User: The target is a cyanobacterial 2Fe-2S ferredoxin, and the site mixes aromatic rings, charged side chains and exposed loop backbone. How does a 63-residue minibinder cover the greasy parts while giving the polar groups partners?

Target: MSSKQVFVCQYQSCLAQGSAEVLAAFLESSDAEVSIVASGCQGQCNLGPTVRILPDEIWYCRVKPQDVETIVHSHLQEDHPVDRLLHPRFHPSYSTP

Starting binder: GPMTYDEFRRMFERMSDEEIEAMRERMLELDRLRIENQAGEDLEFIAMFNGLFDVWAERRRRQ

The two are predicted to dock like this:
Amino acid sequence: MSSKQVFVCQYQSCLAQGSAEVLAAFLESSDAEVSIVASGCQGQCNLGPTVRILPDEIWYCRVKPQDVETIVHSHLQEDHPVDRLLHPRFHPSYSTP
Amino acid sequence: GPMTYDEFRRMFERMSDEEIEAMRERMLELDRLRIENQAGEDLEFIAMFNGLFDVWAERRRRQ
Repeated sequence: MSSKQVFVCQYQSCLAQGSAEVLAAFLESSDAEVSIVASGCQGQCNLGPTVRILPDEIWYCRVKPQDVETIVHSHLQEDHPVDRLLHPRFHPSYSTP
Repeated sequence: GPMTYDEFRRMFERMSDEEIEAMRERMLELDRLRIENQAGEDLEFIAMFNGLFDVWAERRRRQ
């Protein structure tokens, strides 16, 4: 019932940075209970590929296909967000000013 | 013409911390609805959204 939704940006600049492969990796690695959504523009293109996870409201940036397994296991299965991938605009306590 | 990122920043910088937090929550919901509906690149919305979050993040870093 309360499954997580993973929004993977598929807008043109994120696609140019490899987000189609990021989306495919999520579809391959995630449990069926997790909703993987190809999203419209998240407005964060200079830090793409971007991923937003709800209801947690966690934003990741510069996500590569090899990062997806870590996100699935650490965040989606164990509720431990992956600190090194946190988007600094949305998670300033994990970034350097 | 449409408002710029800098104009949005100046507007948000005049708001209280409480007003910024309320706007943050509202803008996250509006953006969720937008991306669920496959919205394209709305440059004015993005300027507003990023301007708000940059002000919010800067205030958080100063705490």

Reply: The starting design sets its second and third helices, and the loop between them, against the target's strands and loops. All structures and binding changes here are computed by a prediction model, with nothing measured. Each mutant carries swaps in the binder and is compared with the current lead, initially the starting design.

User: Up, down or flat: predicted binding after Gly40→Ala + Arg61→Leu?

Reply: Down. Binder Gly40 brushes target Tyr11 and Cys41, whereas alanine makes no steady contact. Neighbouring Ala39 loses its backbone hydrogen bond to that cysteine, although binder Ile46 now reaches it. The loop may need glycine's flexibility. Leu61 keeps contact with target Pro92 but cannot replace arginine's hydrogen bond to the Pro88 backbone.

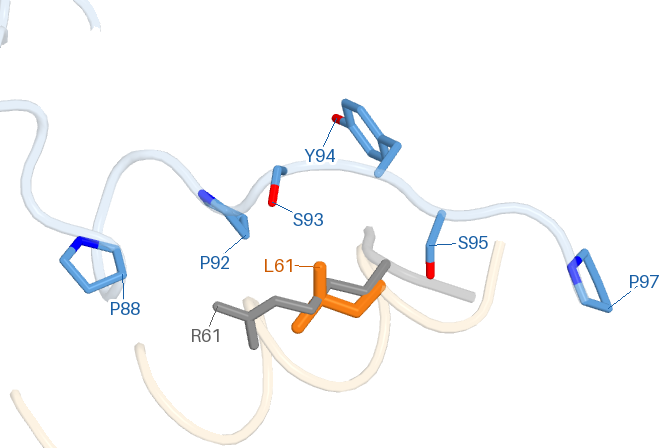
Arg61→Leu near target Pro88 and Pro92, with the old side chain gray, the new one orange and target residues blue. Only one of the repeated predictions is pictured each time, with dashes for its possible hydrogen bonds; the text counts only contacts that most of the models share.

User: Does Phe49→Leu + Asp54→Glu make the binder less effective in the model?

Reply: Yes, far less, and no reliable pose emerges. On the third helix, Phe49 rests against target Trp59 and Phe90, while Asp54 forms a salt bridge with target Arg89. Leucine gives up the ring and glutamate moves the charge outward, so either could spoil the fit.

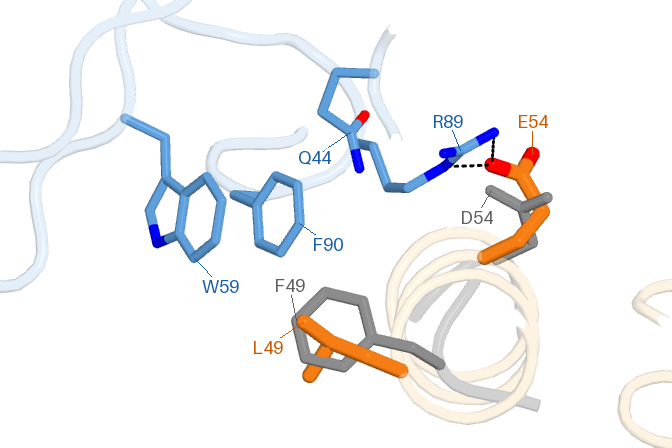
Phe49→Leu + Asp54→Glu with target Trp59, Arg89 and Phe90.

User: What does Leu28→Arg + Arg32→Tyr + Phe53→Glu do to predicted affinity?

Reply: It reduces it sharply, leaving the placement uncertain. In the current lead, Leu28 on the second helix touches target Glu57 and hydrogen-bonds through its backbone to target Arg52. Binder Arg32 lies against target Leu54, and Phe53 against target Arg89 and Phe90. Adding charge at two hydrophobic contacts is a plausible cost.

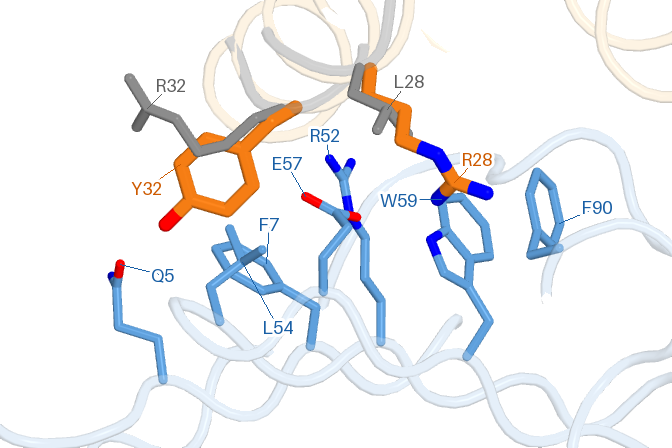
Leu28→Arg + Arg32→Tyr overlaid on the earlier pose, near target Arg52, Leu54 and Glu57.

User: Is Phe49→Asn + Arg60→Lys + Arg61→Phe expected to improve binding, or is it a liability?

Reply: It is a severe predicted liability, with no dependable binding arrangement. Asparagine is a small, polar substitute for the ring against target Trp59 and Phe90. Both binder arginines touch target Pro92, and phenylalanine cannot reproduce Arg61's hydrogen bond. The blame cannot be divided among the swaps.

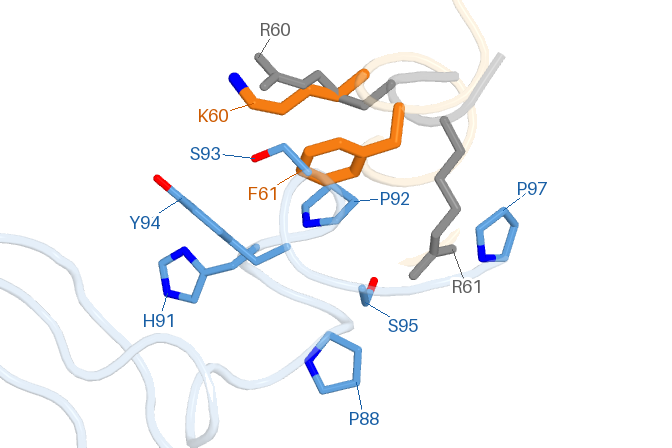
Arg60→Lys + Arg61→Phe overlaid on the earlier pose, beside target Pro88 and Pro92.

User: Does predicted binding go up, go down or stay flat with Leu28→Arg + Asn50→Glu?

Reply: Far down, and the model cannot settle on a pose. Binder Asn50 hydrogen-bonds to the target's Gly43 backbone, Gln44 and Arg89. Glutamate is longer and cannot donate a hydrogen bond, which may break that network. Arg28 may also contribute.

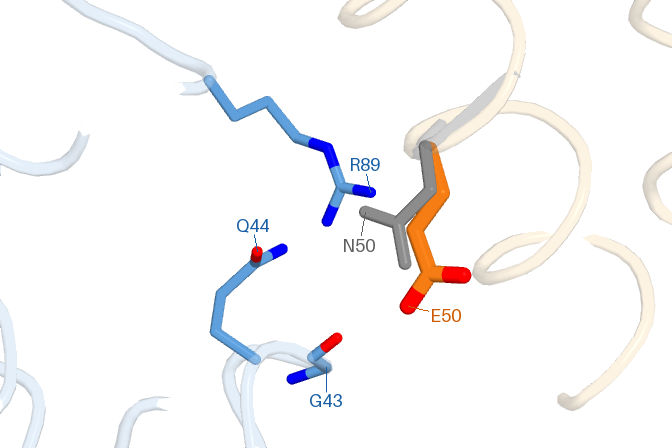
Asn50→Glu overlaid on the earlier pose, with target Gly43, Gln44 and Arg89.

User: Would Glu41→Leu + Phe49→Ile + Trp56→Tyr leave the binder less effective?

Reply: Yes, much less, by prediction. In the loop, Leu41 keeps target Cys41 but loses Tyr11. Ile49 leaves target Trp59 and only grazes Phe90, while Tyr56 keeps target Pro92 but loses Phe90. Other contacts go too, including binder Ala39's backbone hydrogen bond. The smaller side chains seem to leave the aromatic patch poorly covered.

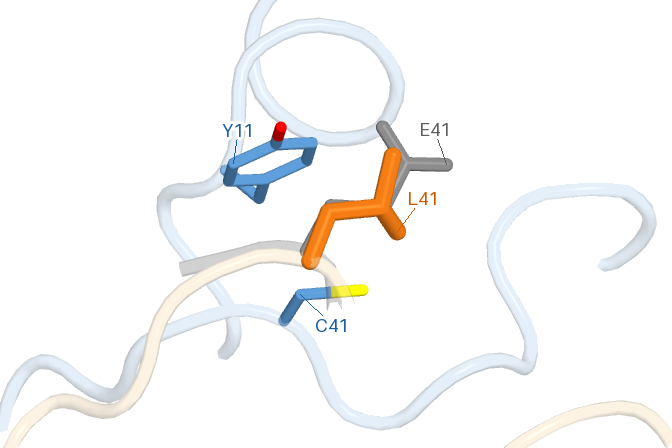
Glu41→Leu beside target Tyr11 and Cys41.

User: How does Leu43→Arg + Phe49→Met affect computed affinity?

Reply: It lowers it greatly, and no trustworthy pose remains. Binder Leu43 has no steady target contact, so arginine there might act indirectly. Methionine is hydrophobic but lacks the flat face that Phe49 offers target Trp59 and Phe90.

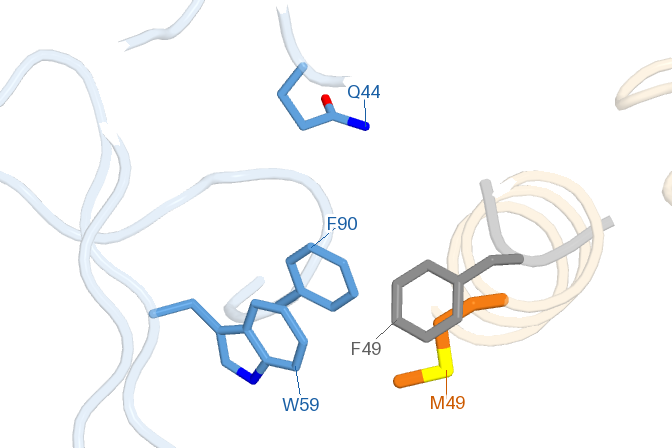
Phe49→Met with target Gln44, Trp59 and Phe90.

User: Is Phe53→Met + Arg60→Lys an improvement or a liability?

Reply: A predicted improvement, and this mutant becomes the current lead. Met53 lies against target Arg89 and Phe90 as phenylalanine did, while Lys60 touches target Pro92 more lightly than arginine. A flexible methionine may fit more comfortably, but the contacts do not explain the gain.

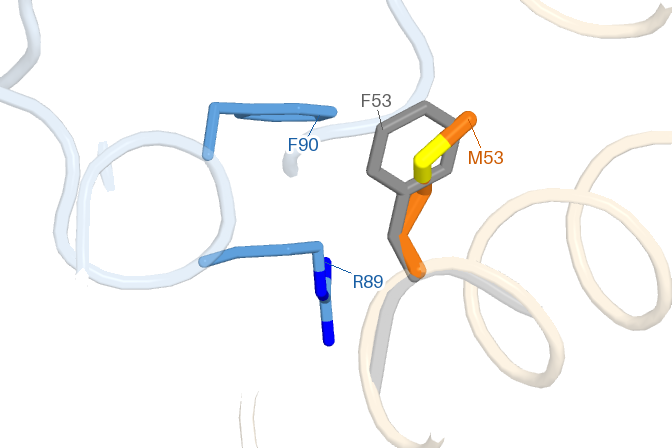
Phe53→Met against target Arg89 and Phe90.

User: Up, down or flat for modelled binding with Arg32→Lys + Ile35→Asn?

Reply: Down. Lys32 preserves the contact with target Leu54. In the current lead, Ile35 nestles against target Phe7, Ser39, Gly40 and Gln42. Asparagine retains only Phe7 and the backbone hydrogen bond to Gly40, suggesting that isoleucine fills this spot better.

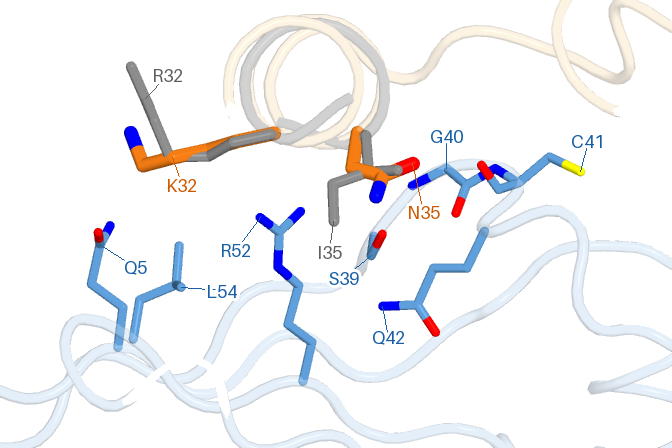
Arg32→Lys + Ile35→Asn near target Ser39, Gly40, Gln42 and Leu54.

User: Does Asn50→Leu + Asp54→Phe weaken binding in the model?

Reply: Yes, drastically, and the binder has no convincing placement. These side chains can supply neither Asn50's hydrogen bonds nor Asp54's salt bridge. That probably leaves target Gln44 and Arg89 facing greasy groups where they had polar partners.

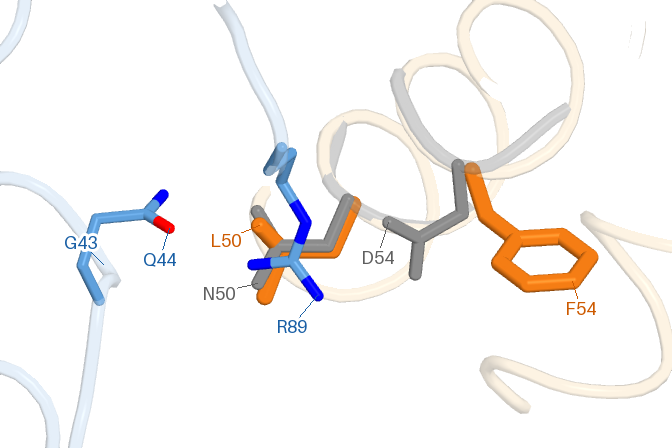
Asn50→Leu + Asp54→Phe overlaid on the earlier pose, with target Gly43, Gln44 and Arg89.

User: What happens to predicted affinity with Phe12→Tyr + Ala57→Asn?

Reply: It rises, and both swaps join the current lead. Position 12, on the first helix, makes no steady target contact either way. Asn57 keeps alanine's contact with target Pro92 and adds hydrogen bonds to the backbone of target Pro88 and Arg89. Those bonds are the likelier explanation, though the swap is not tested alone.

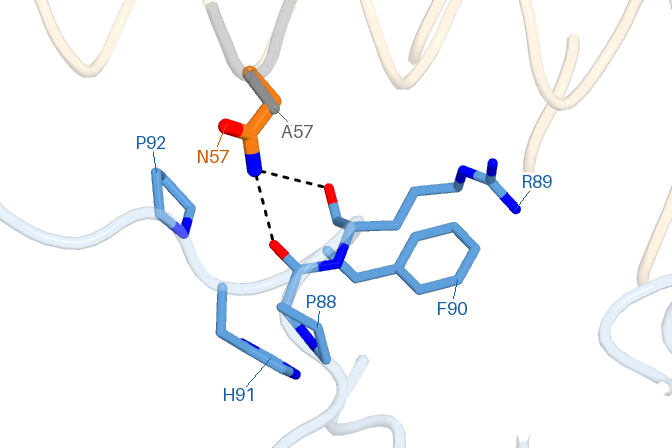
Ala57→Asn beside target Pro88, Arg89 and Pro92.

User: Does Ile35→Lys + Asn57→Leu help binding or hurt it?

Reply: It is predicted to hurt badly, with no credible pose. Lysine brings a charge into isoleucine's snug site by target Phe7, and leucine cannot make Asn57's hydrogen bonds to the target backbone. Either mismatch could be responsible.

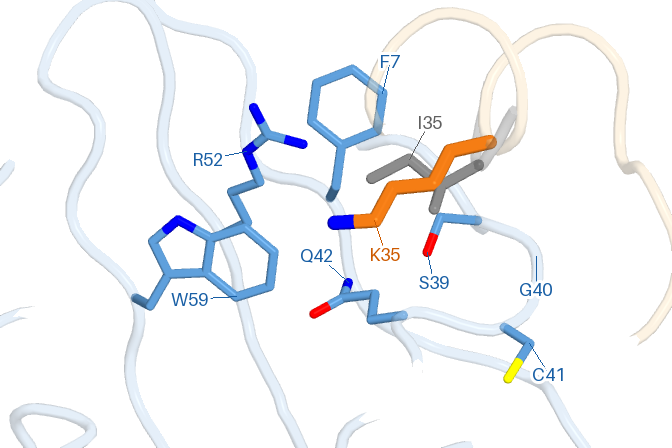
Ile35→Lys overlaid on the earlier pose, near target Phe7, Ser39 and Gln42.

User: Is computed binding up, down or flat after Glu25→Lys + Asp31→Asn + Glu36→Thr?

Reply: Up, making this mutant the current lead. Asn31 trades aspartate's salt bridge with target Arg52 for hydrogen bonds to that arginine and the target's Gln42 backbone. An amide can both donate and accept, which may suit this spot. Binder Leu28 also gains contact with target Trp59. Position 25 stays off the interface, and Thr36 only skims target Phe7, where glutamate rested.

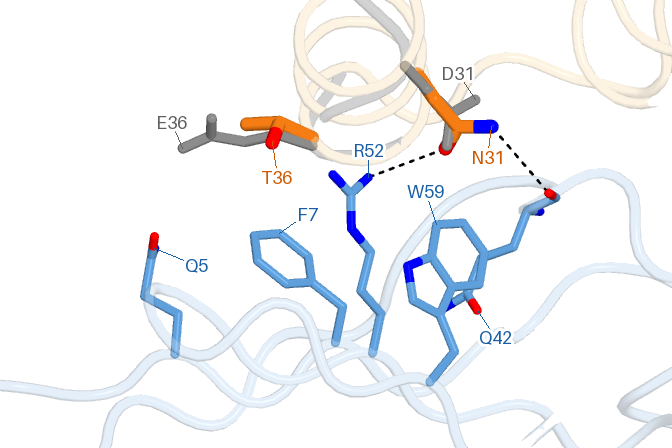
Asp31→Asn + Glu36→Thr with target Phe7, Gln42 and Arg52.

User: Is the binder less effective with Arg32→Met + Ile35→Thr + Met53→Ile?

Reply: Yes, far less in the prediction, and its position is unresolved. Threonine offers less hydrophobic bulk toward target Phe7, and branched isoleucine may sit awkwardly against target Arg89 and Phe90. Met32 also replaces the arginine on target Leu54, so no single cause stands out.

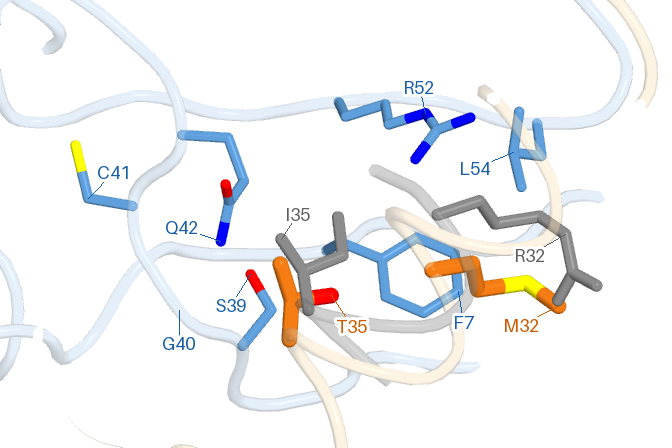
Arg32→Met + Ile35→Thr near target Phe7, Gln42 and Leu54.

User: What does Ile46→Asn + Lys60→Tyr do to expected affinity?

Reply: It leaves the prediction about the same, and the current lead stays. Ile46 rests on target Gly43, whereas asparagine only brushes Gly43 and Cys41. Tyr60 lies against target Pro92, as lysine does in the current lead. Both positions may be tolerant, or the effects may cancel.

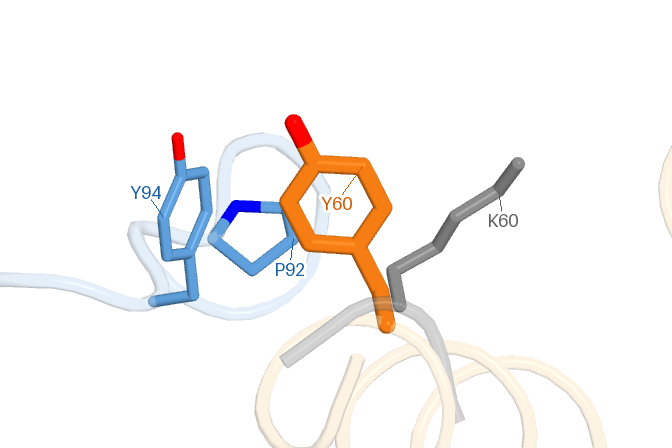
Lys60→Tyr beside target Pro92 and Tyr94.

User: Would Asp54→Val + Arg61→Glu be an asset or a liability?

Reply: A major liability in the model, which finds no firm pose. Valine cannot form the salt bridge with target Arg89, and Glu61 reverses the charge beside target Pro92. Losing the salt bridge is a reasonable suspect, as every mutant replacing Asp54 fares poorly.

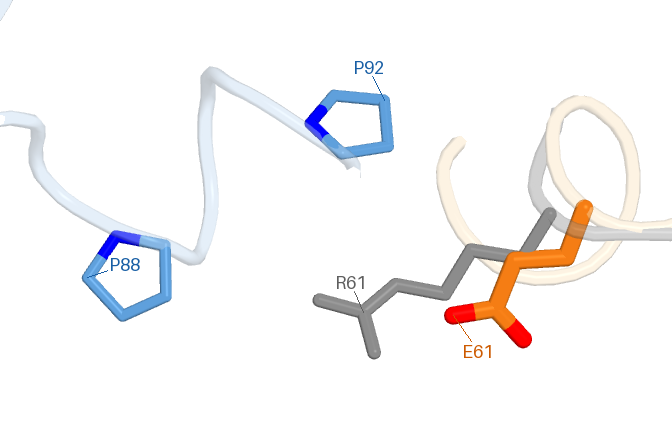
Arg61→Glu overlaid on the earlier pose, near target Pro88 and Pro92.

User: Up, down or flat: predicted binding after Arg24→Lys + Leu28→Pro + Glu41→Pro?

Reply: Far down, and the binder adopts a different pose. Position 24 shifts from grazing target Phe90 to grazing target Leu27. Position 28 leaves target Arg52, Glu57 and Trp59 for Ala24 and Leu27. Pro41 touches target Tyr11 and Gln12 but loses Cys41 and the backbone hydrogen bond to Tyr11. Proline lacks a backbone NH and may distort both helix and loop.

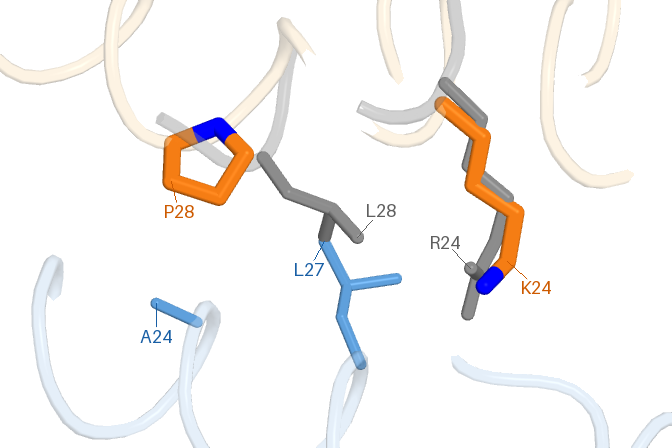
Arg24→Lys + Leu28→Pro near target Ala24 and Leu27, with the old binder overlaid on the new pose.

User: Does Gln38→Ala + Phe49→Ile make the modelled binder less effective?

Reply: Yes, much less, with no clear docking arrangement. Alanine cannot make the hydrogen bond from the loop's Gln38 to the backbone of target Ala38. Isoleucine again removes the ring facing target Trp59 and Phe90, which probably adds to the loss.

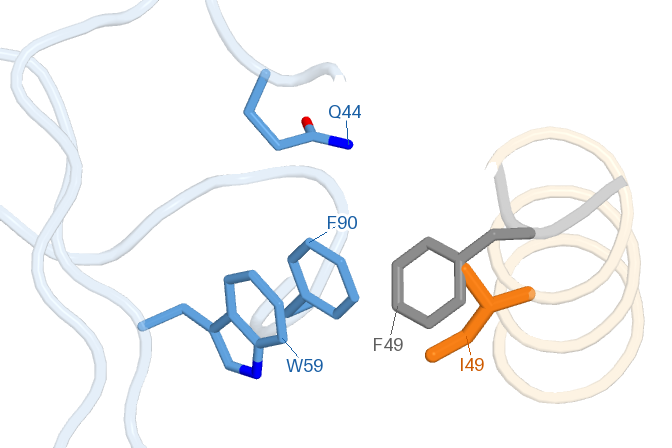
Phe49→Ile with target Gln44, Trp59 and Phe90.

User: What is the predicted effect on affinity of Ile35→Gln + Gln38→Asn + Asn50→Asp?

Reply: A large reduction. Gln35 gains a hydrogen bond to target Arg52 but packs less widely, and binder Asn31 loses its own bond to that arginine. The shorter Asn38 misses the backbone of target Ala38. Asp50 gains a salt bridge with target Arg89 but loses the Gly43 backbone bond. Binder Leu28 and Trp56 also slip off target Trp59 and Phe90, respectively. The new polar contacts apparently cannot repay these losses.

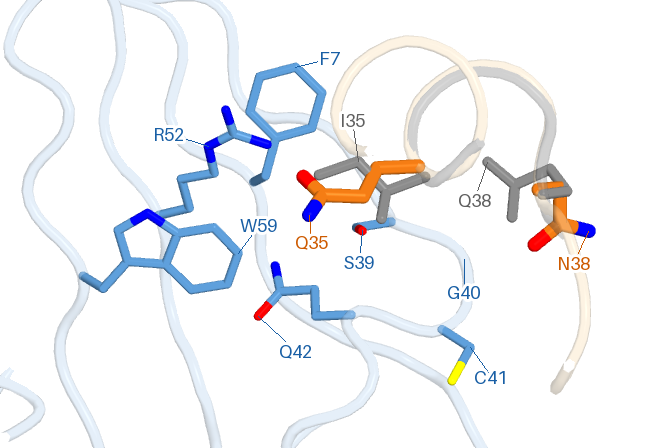
Ile35→Gln + Gln38→Asn near target Phe7, Ser39 and Arg52.

User: Which design is best overall?

Reply: The one carrying Phe12→Tyr + Glu25→Lys + Asp31→Asn + Glu36→Thr + Phe53→Met + Ala57→Asn + Arg60→Lys. It is predicted to bind far better than the start, with a confidently modelled interface.

Final binder: GPMTYDEFRRMYERMSDEEIEAMRKRMLELNRLRITNQAGEDLEFIAMFNGLMDVWNERKRRQ

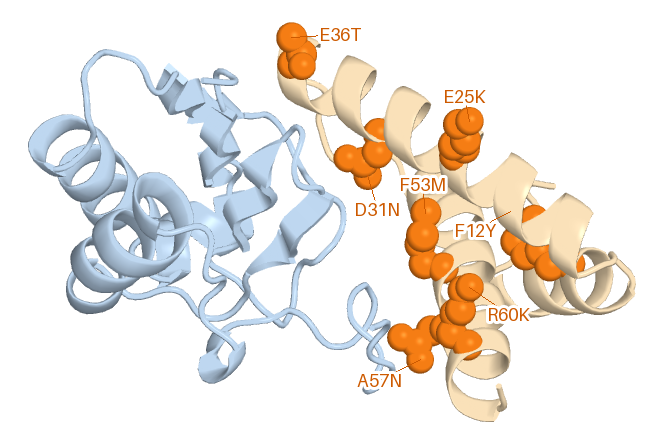
The final complex, with the target pale blue, the binder pale orange and side chains that differ from the start as orange spheres.

User: So what does this target want from a binder?

Reply: The swaps all come in groups, so preferences at single positions are inferences. The predictions favor well-fitted hydrophobic side chains: binder Ile35 by target Phe7, Leu28 and Phe49 against target Trp59, and Phe49, Met53 and Trp56 around target Phe90.

They also favor amides that reach the target's backbone: binder Asn31 to Gln42, Gln38 to Ala38, Asn50 to Gly43, and Asn57 to Pro88 and Arg89. Binder Asp54 supplies the countercharge to target Arg89, and Gly40 may help the loop hold target Cys41. Binder positions 46 and 60 appear more forgiving.

The predictions argue against losing the ring at binder position 49, polar replacements at 35, proline at 28 or 41, and greasy side chains at 50, 54 or 57. An extra salt bridge seems a poor trade when it comes at the cost of packing and backbone hydrogen bonds.